Minibinder design against a Tol-pal system-associated acyl-CoA thioesterase

Target, the thioesterase from Rhodospirillaceae: MGEVRDGWHRLPLRVIYADTDAGGVVYHANYLNFAERARTEMLRAVGIVPQKLYDEDGTLFVVRSAEIDYRAPARLDDALEVRSRVTRFGGASLEIEQQVWRWEHTDSRHLVTILVRLVCVDPQFSPQRVPDRVRDACAPYDATRPEGK

Starting design, a 70-residue minibinder: MPDFFDLWRAMRRLVRRFLDRPEFPPPDPRERYFRAPLSPNTVAEFRVSRTPDGFLRVRIELIHPRFERQ

In silico complex, binder last:
């Protein structure tokens, strides 16, 4: 679900009542839900299914850290686009930049940035190398490539 | 699967607790720093600040023995 364009995975979504407080403002925490859904769809779009990755490769990605910049709120019935890209592959880690945008009449507006650091772990929760098939599959999203590499 | 699997949900619960549930007095977002235990082996380090452009910034880092440098 979603599309890949210009190095970003782009997931459209609509803000619903469940996302908002009584005043129709999206809860701060619910941007993390949007981000999680977008990361799942980003991987599925390139053939990586998290449950299959675990079942077949013994590989799990866990979040080590997140930095969230809340620039402006989303509100009930807003049409959003979550944009996701990889900003770094480490040996056992992966950094993903995610941006929440709202479609407006003539343009779009940047509401939130989320920088996520993931660690690849085995079933014993020990860091392990990111599988090559994940690195290779995510090449379309890799902001560090390839203009010079 | 170990119970640490869902650390993202734990992060989300902390954000909800401290930013989406008004307390009296509400947290000052400019210089807020604290730690919250998530499990026996995992502590979340939570930091609220402002960006240079004045936007609310939240940092959450999970501290777990397996994530320390070898």
């Amino acid at each position: 679900m979603g599309e890949v364009r210009d190095g970003w995975h782009r997931l459209p979504l609509r803000v619903i009542y469940a996302d908002t407080d009584a005043g129709g403002v999206v809860y701060h925490a619910n941007y993390l839900n949007f981000a999680e859904r977008a990361r799942t769809e980003m991987l599925r779009a390139v053939g990586i299914v998290p449950q299959k990755l675990y079942d077949e490769d013994g590989t799990l990605f866990v979040v080590r850290s997140a930095e969230i910049d809340y620039r402006a709120p989303a509100r009930l019935d807003d049409a959003l686009e979550v944009r996701s890209r990889v900003t770094r592959f480490g040996g056992a880690s992966l950094e993903i930049e995610q941006q929440v945008w709202r479609w407006e009449h003539t343009d779009s507006r940047h509401l939130v940035t989320i920088l996520v650091r993931l660690v690849c772990v085995d079933p014993q929760f020990s860091p392990q190398r990111v599988p090559d098939r994940v690195r290779d599959a995510c090449a379309p999203y890799d902001a560090t490539r390839p203009e010079g590499k | 699967m170990p119970d640490f699997f869902d650390l993202w949900r734990a992060m989300r619960r902390l954000v909800r607790r401290f930013l989406d549930r008004p307390e009296f007095p509400p947290p000052d977002p400019r210089e807020r720093y604290f730690r919250a235990p998530l499990s026996p082996n995992t502590v979340a380090e939570f930091r609220v600040s402002r960006t240079p452009d004045g936007f609310l910034r939240v940092r959450i880092e999970l501290i777990h023995p397996r994530f320390e440098r070898q």

The site spans a helical patch on the target (H28 to R39), a strand (L60 to Y70) and a loop around F125. The binder's third strand pairs with the target strand through backbone hydrogen bonds, and its first helix lies alongside, with W8 among target L32, V63 and A66. All structures and binding outcomes here are computational predictions, and none has been measured.

Each variant is built on, and compared with, the working design, meaning the best one so far. Residues belong to the binder unless marked as the target's.

Variant 1. R59L and L62E change the third strand, where R59 forms a salt bridge with target E67 and L62 lies against target R64, pairing with its backbone. Predicted binding is far weaker, and the edits are dropped. L59 still touches target E67 but cannot balance its charge, while E62 loses the backbone pairing and only grazes target R64. Glutamate may disturb this end of the paired strands, though the lost salt bridge could also matter.

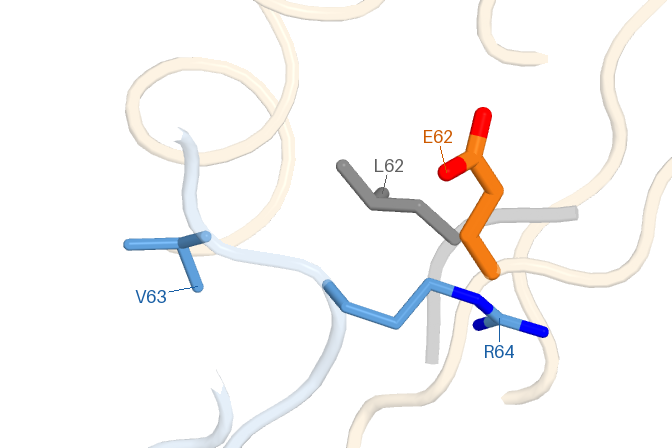
L62E beside target V63 and R64, with the old side chain in gray, the new one in orange and target residues in blue. The close-ups each come from a single predicted structure, whose polar contacts are dashed; some don't hold up in repeat predictions, and the text doesn't count them.

Variant 2. R12L and L56K replace a helix arginine that touches target A29 and hydrogen-bonds to target N33, and a strand leucine paired with target Y70. Computed binding is about level, so the working design stands. L12 rests on target L32, and K56 keeps the pairing while adding a hydrogen bond to target H28. Both positions may be tolerant, or a gain may offset a loss.

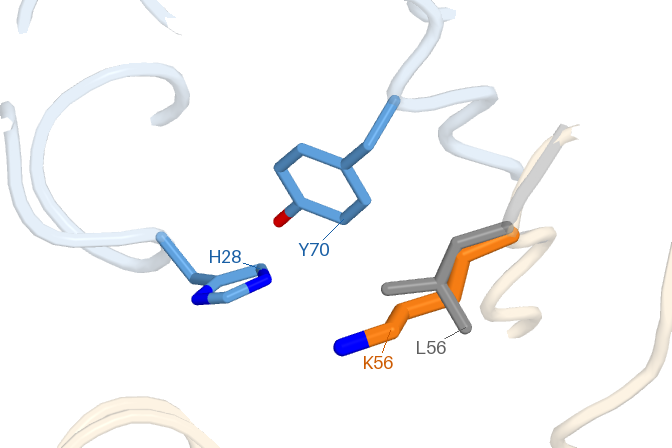
L56K with target H28 and Y70.

Variant 3. The edits are D20L and E61Y. D20, in the loop after the first helix, touches target Y27 and hydrogen-bonds to target H28 and A29; E61 lies against target S65. The variant scores below the working design and is set aside. L20 only brushes target Y27, while Y61 keeps the contact with target S65. Leucine may be ill-suited to a spot lined with polar backbone groups, but the bulk of tyrosine could equally be responsible.

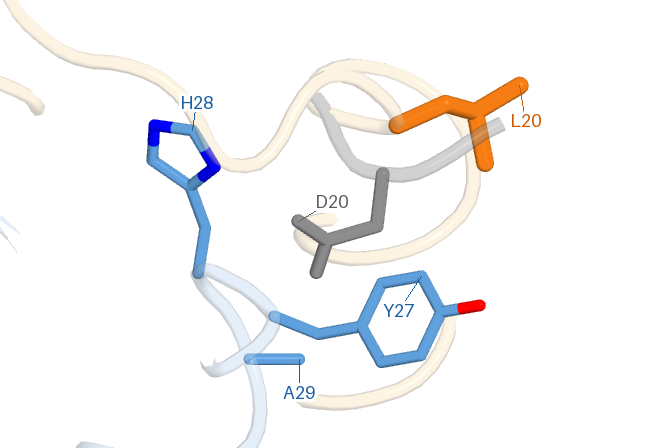
D20L with target Y27, H28 and A29.

Variant 4. M11E alters a helix residue resting on target V63 and S65, and R57Q a strand residue with salt bridges to target E67 and D69. Computed binding goes down, and neither edit is kept. E11 has no lasting contact with the target, and Q57 touches target D69 without a salt bridge. A charge beside target V63 is a plausible cost, especially as neighbouring W8 also loses contacts, although the two edits are not separated.

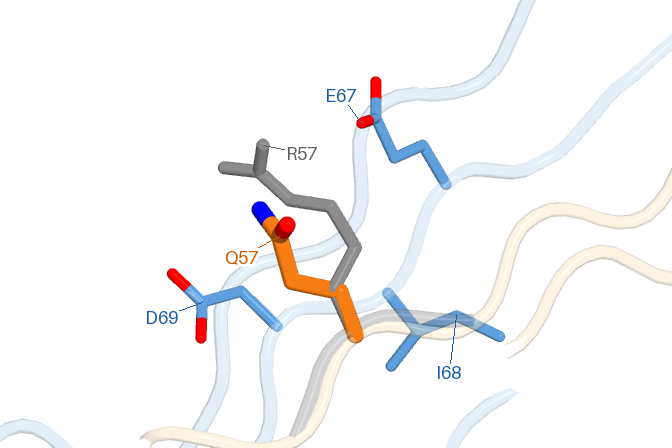
R57Q with target E67, I68 and D69.

Variant 5. This variant combines F55Q and F67Y. F55 lies against target R71, while F67, in the C-terminal loop, sits among target V62, R64, V119 and F125. The pair is predicted to weaken binding and is discarded. Q55 still reaches target R71, but Y67 comes away from the target, and H64 and R66 lose touch with target F125. The added hydroxyl probably fits poorly in this largely nonpolar patch, loosening the loop.

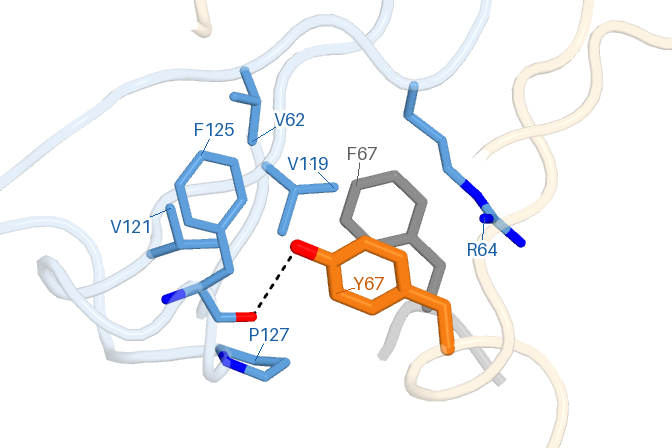
F67Y with target V62, R64, V119, V121, F125 and P127.

Variant 6. F4P replaces a ring near the start of the first helix that touches target F125, and D20S shortens the aspartate bonded to target H28 and A29. Predicted binding hardly moves, and the working design is unchanged. P4 contacts target L60, V62 and F125, while S20 makes no consistent contact. Either the aspartate's hydrogen bonds are dispensable or the proline makes up for them.

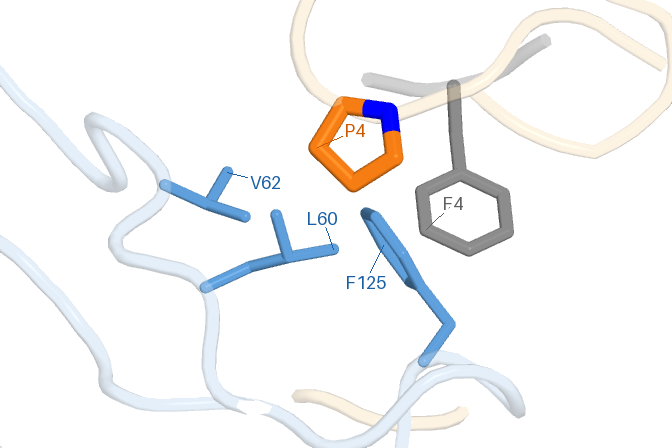
F4P with target L60, V62 and F125, the old binder laid onto the new pose.

Variant 7. D20S again removes the aspartate next to target H28, now with L62V at the strand position paired with target R64. The variant scores about the same as the working design and is not adopted. S20 is again disengaged, while V62 keeps the backbone pairing and touches target V63 and R64. Valine's preference for strands probably helps it fit. Losing the D20 hydrogen bonds now looks insufficient on its own to explain variant 3.

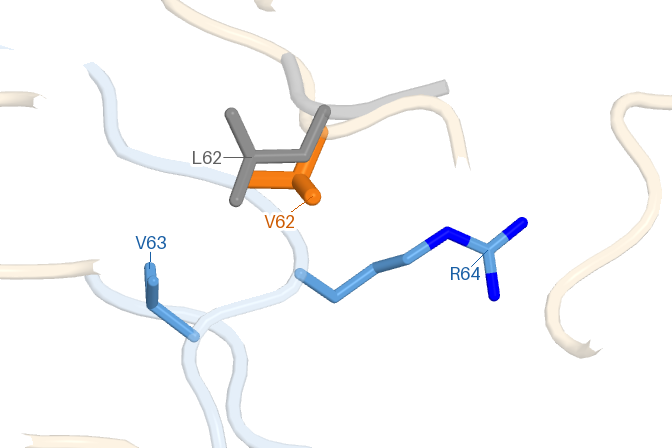
L62V with target V63 and R64.

Variant 8. F5E and L19A change opposite ends of the first helix, where F5 touches target L60 and L19 touches target H28. There is no clear change in computed binding, so neither edit is carried forward. E5 forms no stable contact, whereas A19 stays against target H28 and hydrogen-bonds to it through its backbone. Neither large hydrophobic side chain appears essential.

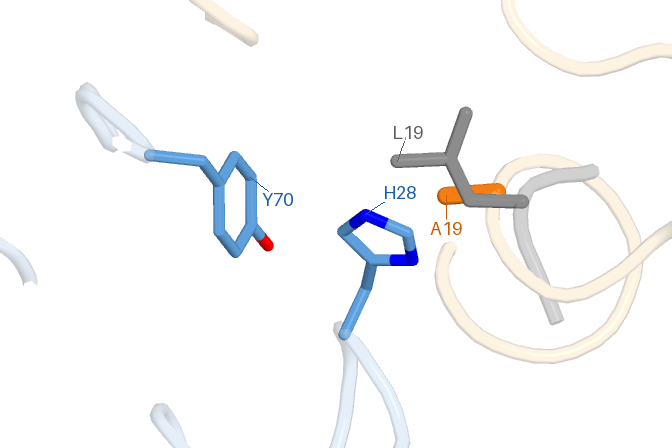
L19A with target H28 and Y70.

Variant 9. F4P is paired with F67L, replacing the ring on target F125 and the ring among target V62, R64, V119 and F125. Predicted binding is stronger, and this becomes the working design. P4 settles on target L60 and V62, and L67 touches target R64 and F125 while keeping the backbone hydrogen bond to the former. P2 and L7 also gain contact with target F125, and M1 with target Q124. Smaller nonpolar residues may let both ends of the binder fit around this patch. F4P brought no gain in variant 6, but the different partner edits leave the credit uncertain.

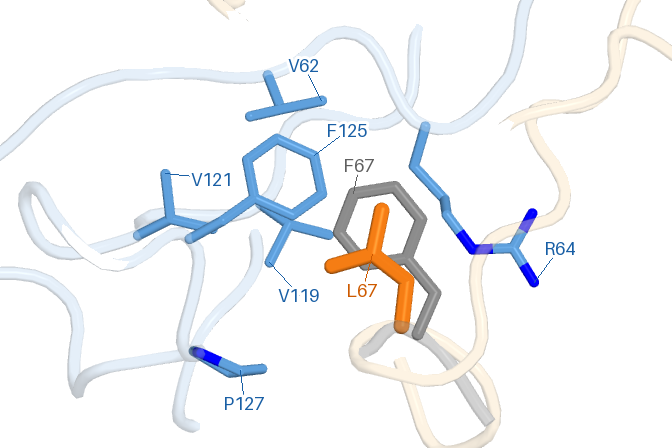
F67L with target V62, R64, V119, V121, F125 and P127.

Variant 10. R16T changes a helix residue that only grazes target A29, and R66Y a loop residue that hydrogen-bonds to target S126 and the backbone of target Q124. Computed binding goes down, so both arginines stay. T16 remains marginal, and Y66 has no persistent contact. The lost hydrogen bonds are the likelier cause, since a rigid ring cannot readily reproduce arginine's flexible reach.

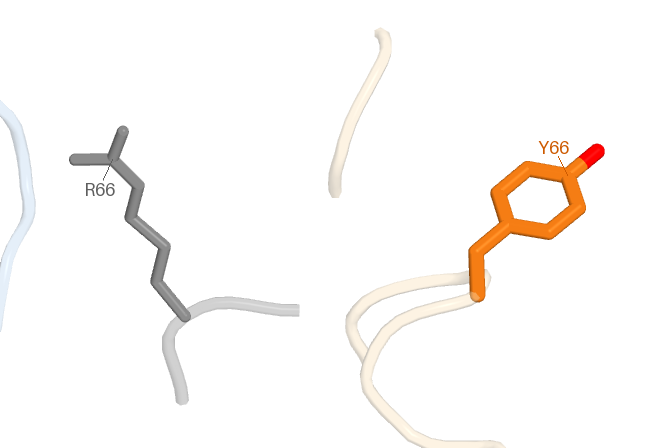
R66Y, the old binder laid onto the new pose, with no target residue close enough to be drawn.

Variant 11. M1Q and R57E replace the N-terminal residue, which touches target Q124, and the arginine bridging target E67 and D69. The result scores below the working design and is not kept. Q1 shifts to target F125, and E57 makes only glancing contact with target I68 and D69. Repulsion between the new glutamate and the acidic strand is a reasonable explanation, though M1Q may contribute.

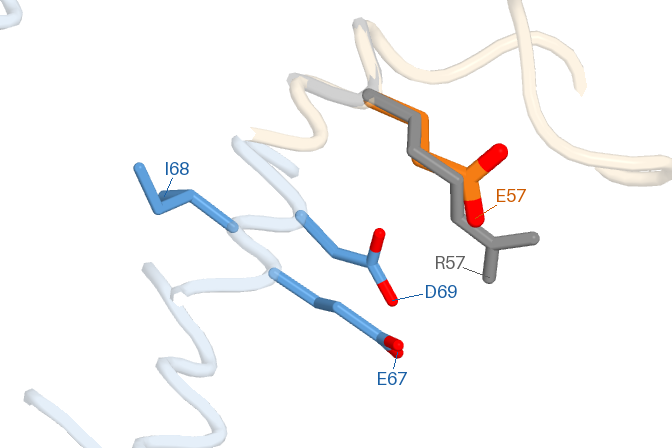
R57E with target E67, I68 and D69.

Variant 12. R59G and L62F both fall in the third strand. In the working design R59 only skims target A66 and E67, and L62 pairs with the backbone of target R64. Predicted binding is weaker, and the edits are dropped. G59 remains marginal, while F62 keeps the pairing and adds contact with target V63. Meanwhile M1, P2 and P4 lose contacts. Glycine may loosen the strand, or the larger ring may unsettle the nearby packing.

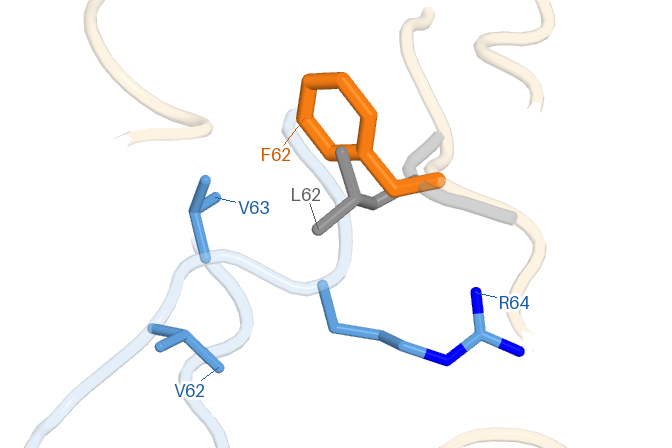
L62F with target V62, V63 and R64.

Variant 13. F55H and R57Q alter the ring against target R71 and the arginine paired with target E67 and D69. Computed binding is essentially unchanged, and the working design stays. H55 retains the contact with target R71 and hydrogen-bonds to target D69, while Q57 hardly reaches the target. The new bond may compensate for the missing salt bridges. A neutral residue at 57 can be tolerated, which casts more suspicion on M11E in variant 4.

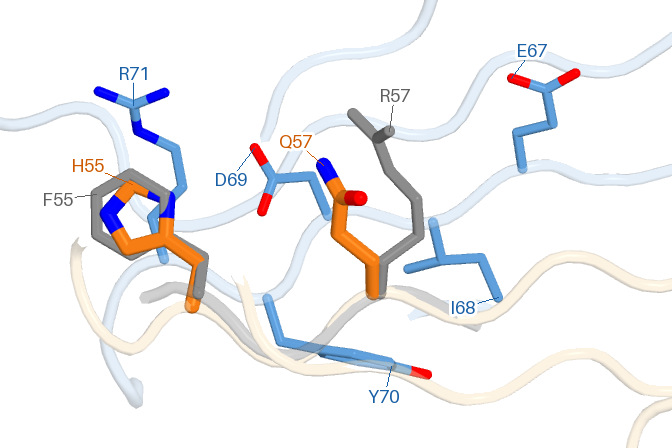
R57Q and F55H with target E67, I68, D69, Y70 and R71.

Variant 14. F55E changes the residue beside target R71, and Q70Y the C-terminal residue, which lies on target V119 and P127. Together they are predicted to weaken binding, and neither is retained. E55 touches target R71 without forming a salt bridge. Y70 keeps the old contacts, adds target A92 and makes backbone hydrogen bonds to target R64 and R117. These contacts do not explain the drop, though an acid near target D69 may be unfavorable.

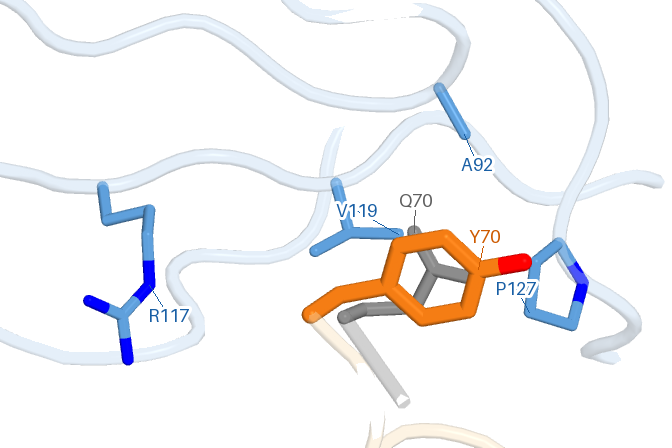
Q70Y with target A92, R117, V119 and P127.

Variant 15. P4G and L7F edit the first helix, where P4 rests on target L60 and V62, and L7 on target F125. The variant scores level with the working design, which is kept. G4 loses its hold and F7 stays on target F125, while F5 takes up target L60 and V62. Neighbouring residues seem able to cover this hydrophobic patch in proline's place.

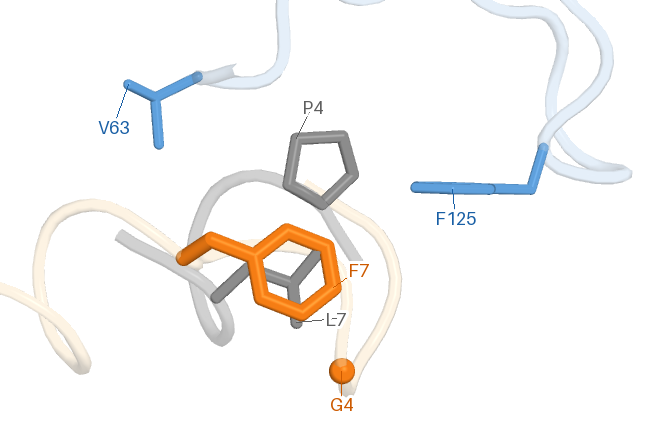
P4G and L7F with target V63 and F125, the old binder laid onto the new pose.

Variant 16. P4M and R59F replace the proline on target L60 and V62 and the arginine lightly touching target A66 and E67. Computed binding goes down, and the variant is set aside. M4 only brushes target V62, and F59 lies against target S65 and E67. Methionine may leave the patch poorly covered, with no neighbour stepping in as in variant 15, or a nonpolar ring may be a poor match for the acidic strand.

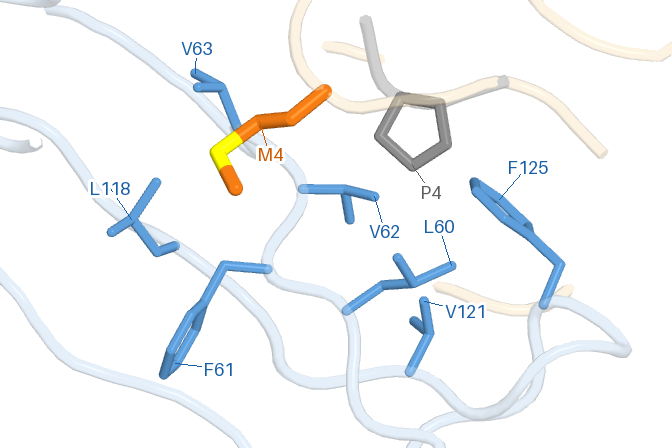
P4M with target L60, F61, V62, V63, L118, V121 and F125.

Variant 17. R12K and L19A change the first helix. R12 now touches target L32, hydrogen-bonds to target N33 and forms a salt bridge with target E36, while L19 touches target H28. The variant scores above the working design and replaces it. K12 preserves those interactions, and A19 adds a backbone hydrogen bond to target H28. Slimmer side chains may seat the helix better. L19A gave no gain alongside F5E in variant 8, so neither edit can be credited alone.

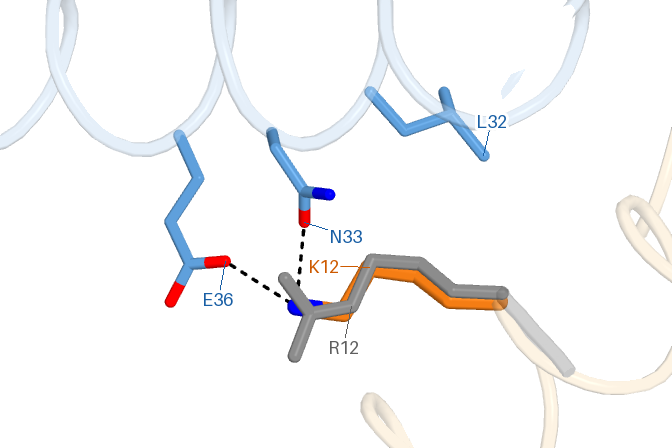
R12K with target L32, N33 and E36.

The best design overall is variant 17, which carries F4P, R12K, L19A and F67L. Its predicted binding is far stronger than that of the starting design, and its interface is modelled with confidence.

Final design: MPDPFDLWRAMKRLVRRFADRPEFPPPDPRERYFRAPLSPNTVAEFRVSRTPDGFLRVRIELIHPRLERQ

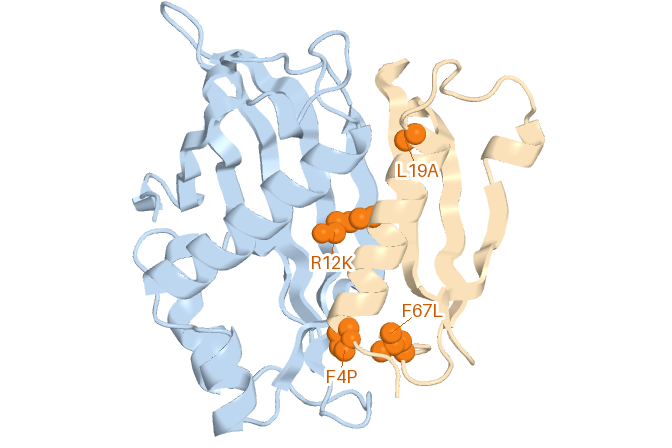
The final complex, with the target in pale blue, the binder in pale orange and side chains that differ from the start as orange spheres.

The predictions favor a binder that pairs its backbone with the target strand at positions 56, 58, 60 and 62, with leucine or valine at 62. Arginines at 57 and 59 complement target E67 and D69. Glutamine at 57 is tolerated alongside H55, whereas every variant replacing R59 has weaker predicted binding, always with a second edit present.

Along the helix, the favored design keeps W8, which was never varied, against target L32, V63 and A66, and retains a nonpolar residue at 11. Lysine at 12 meets target N33 and E36, and alanine suffices beside target H28. Around target L60, V62 and F125, the models favor compact nonpolar side chains, as in P4, L7 and L67, with R66 hydrogen-bonding to the target loop.

Since all edits came in pairs, the cautions are inferences. The predictions argue against glutamate at 11, 55, 57 or 62, tyrosine at 66 or 67, and phenylalanine at 62. Extra contacts alone are no guarantee of stronger predicted binding.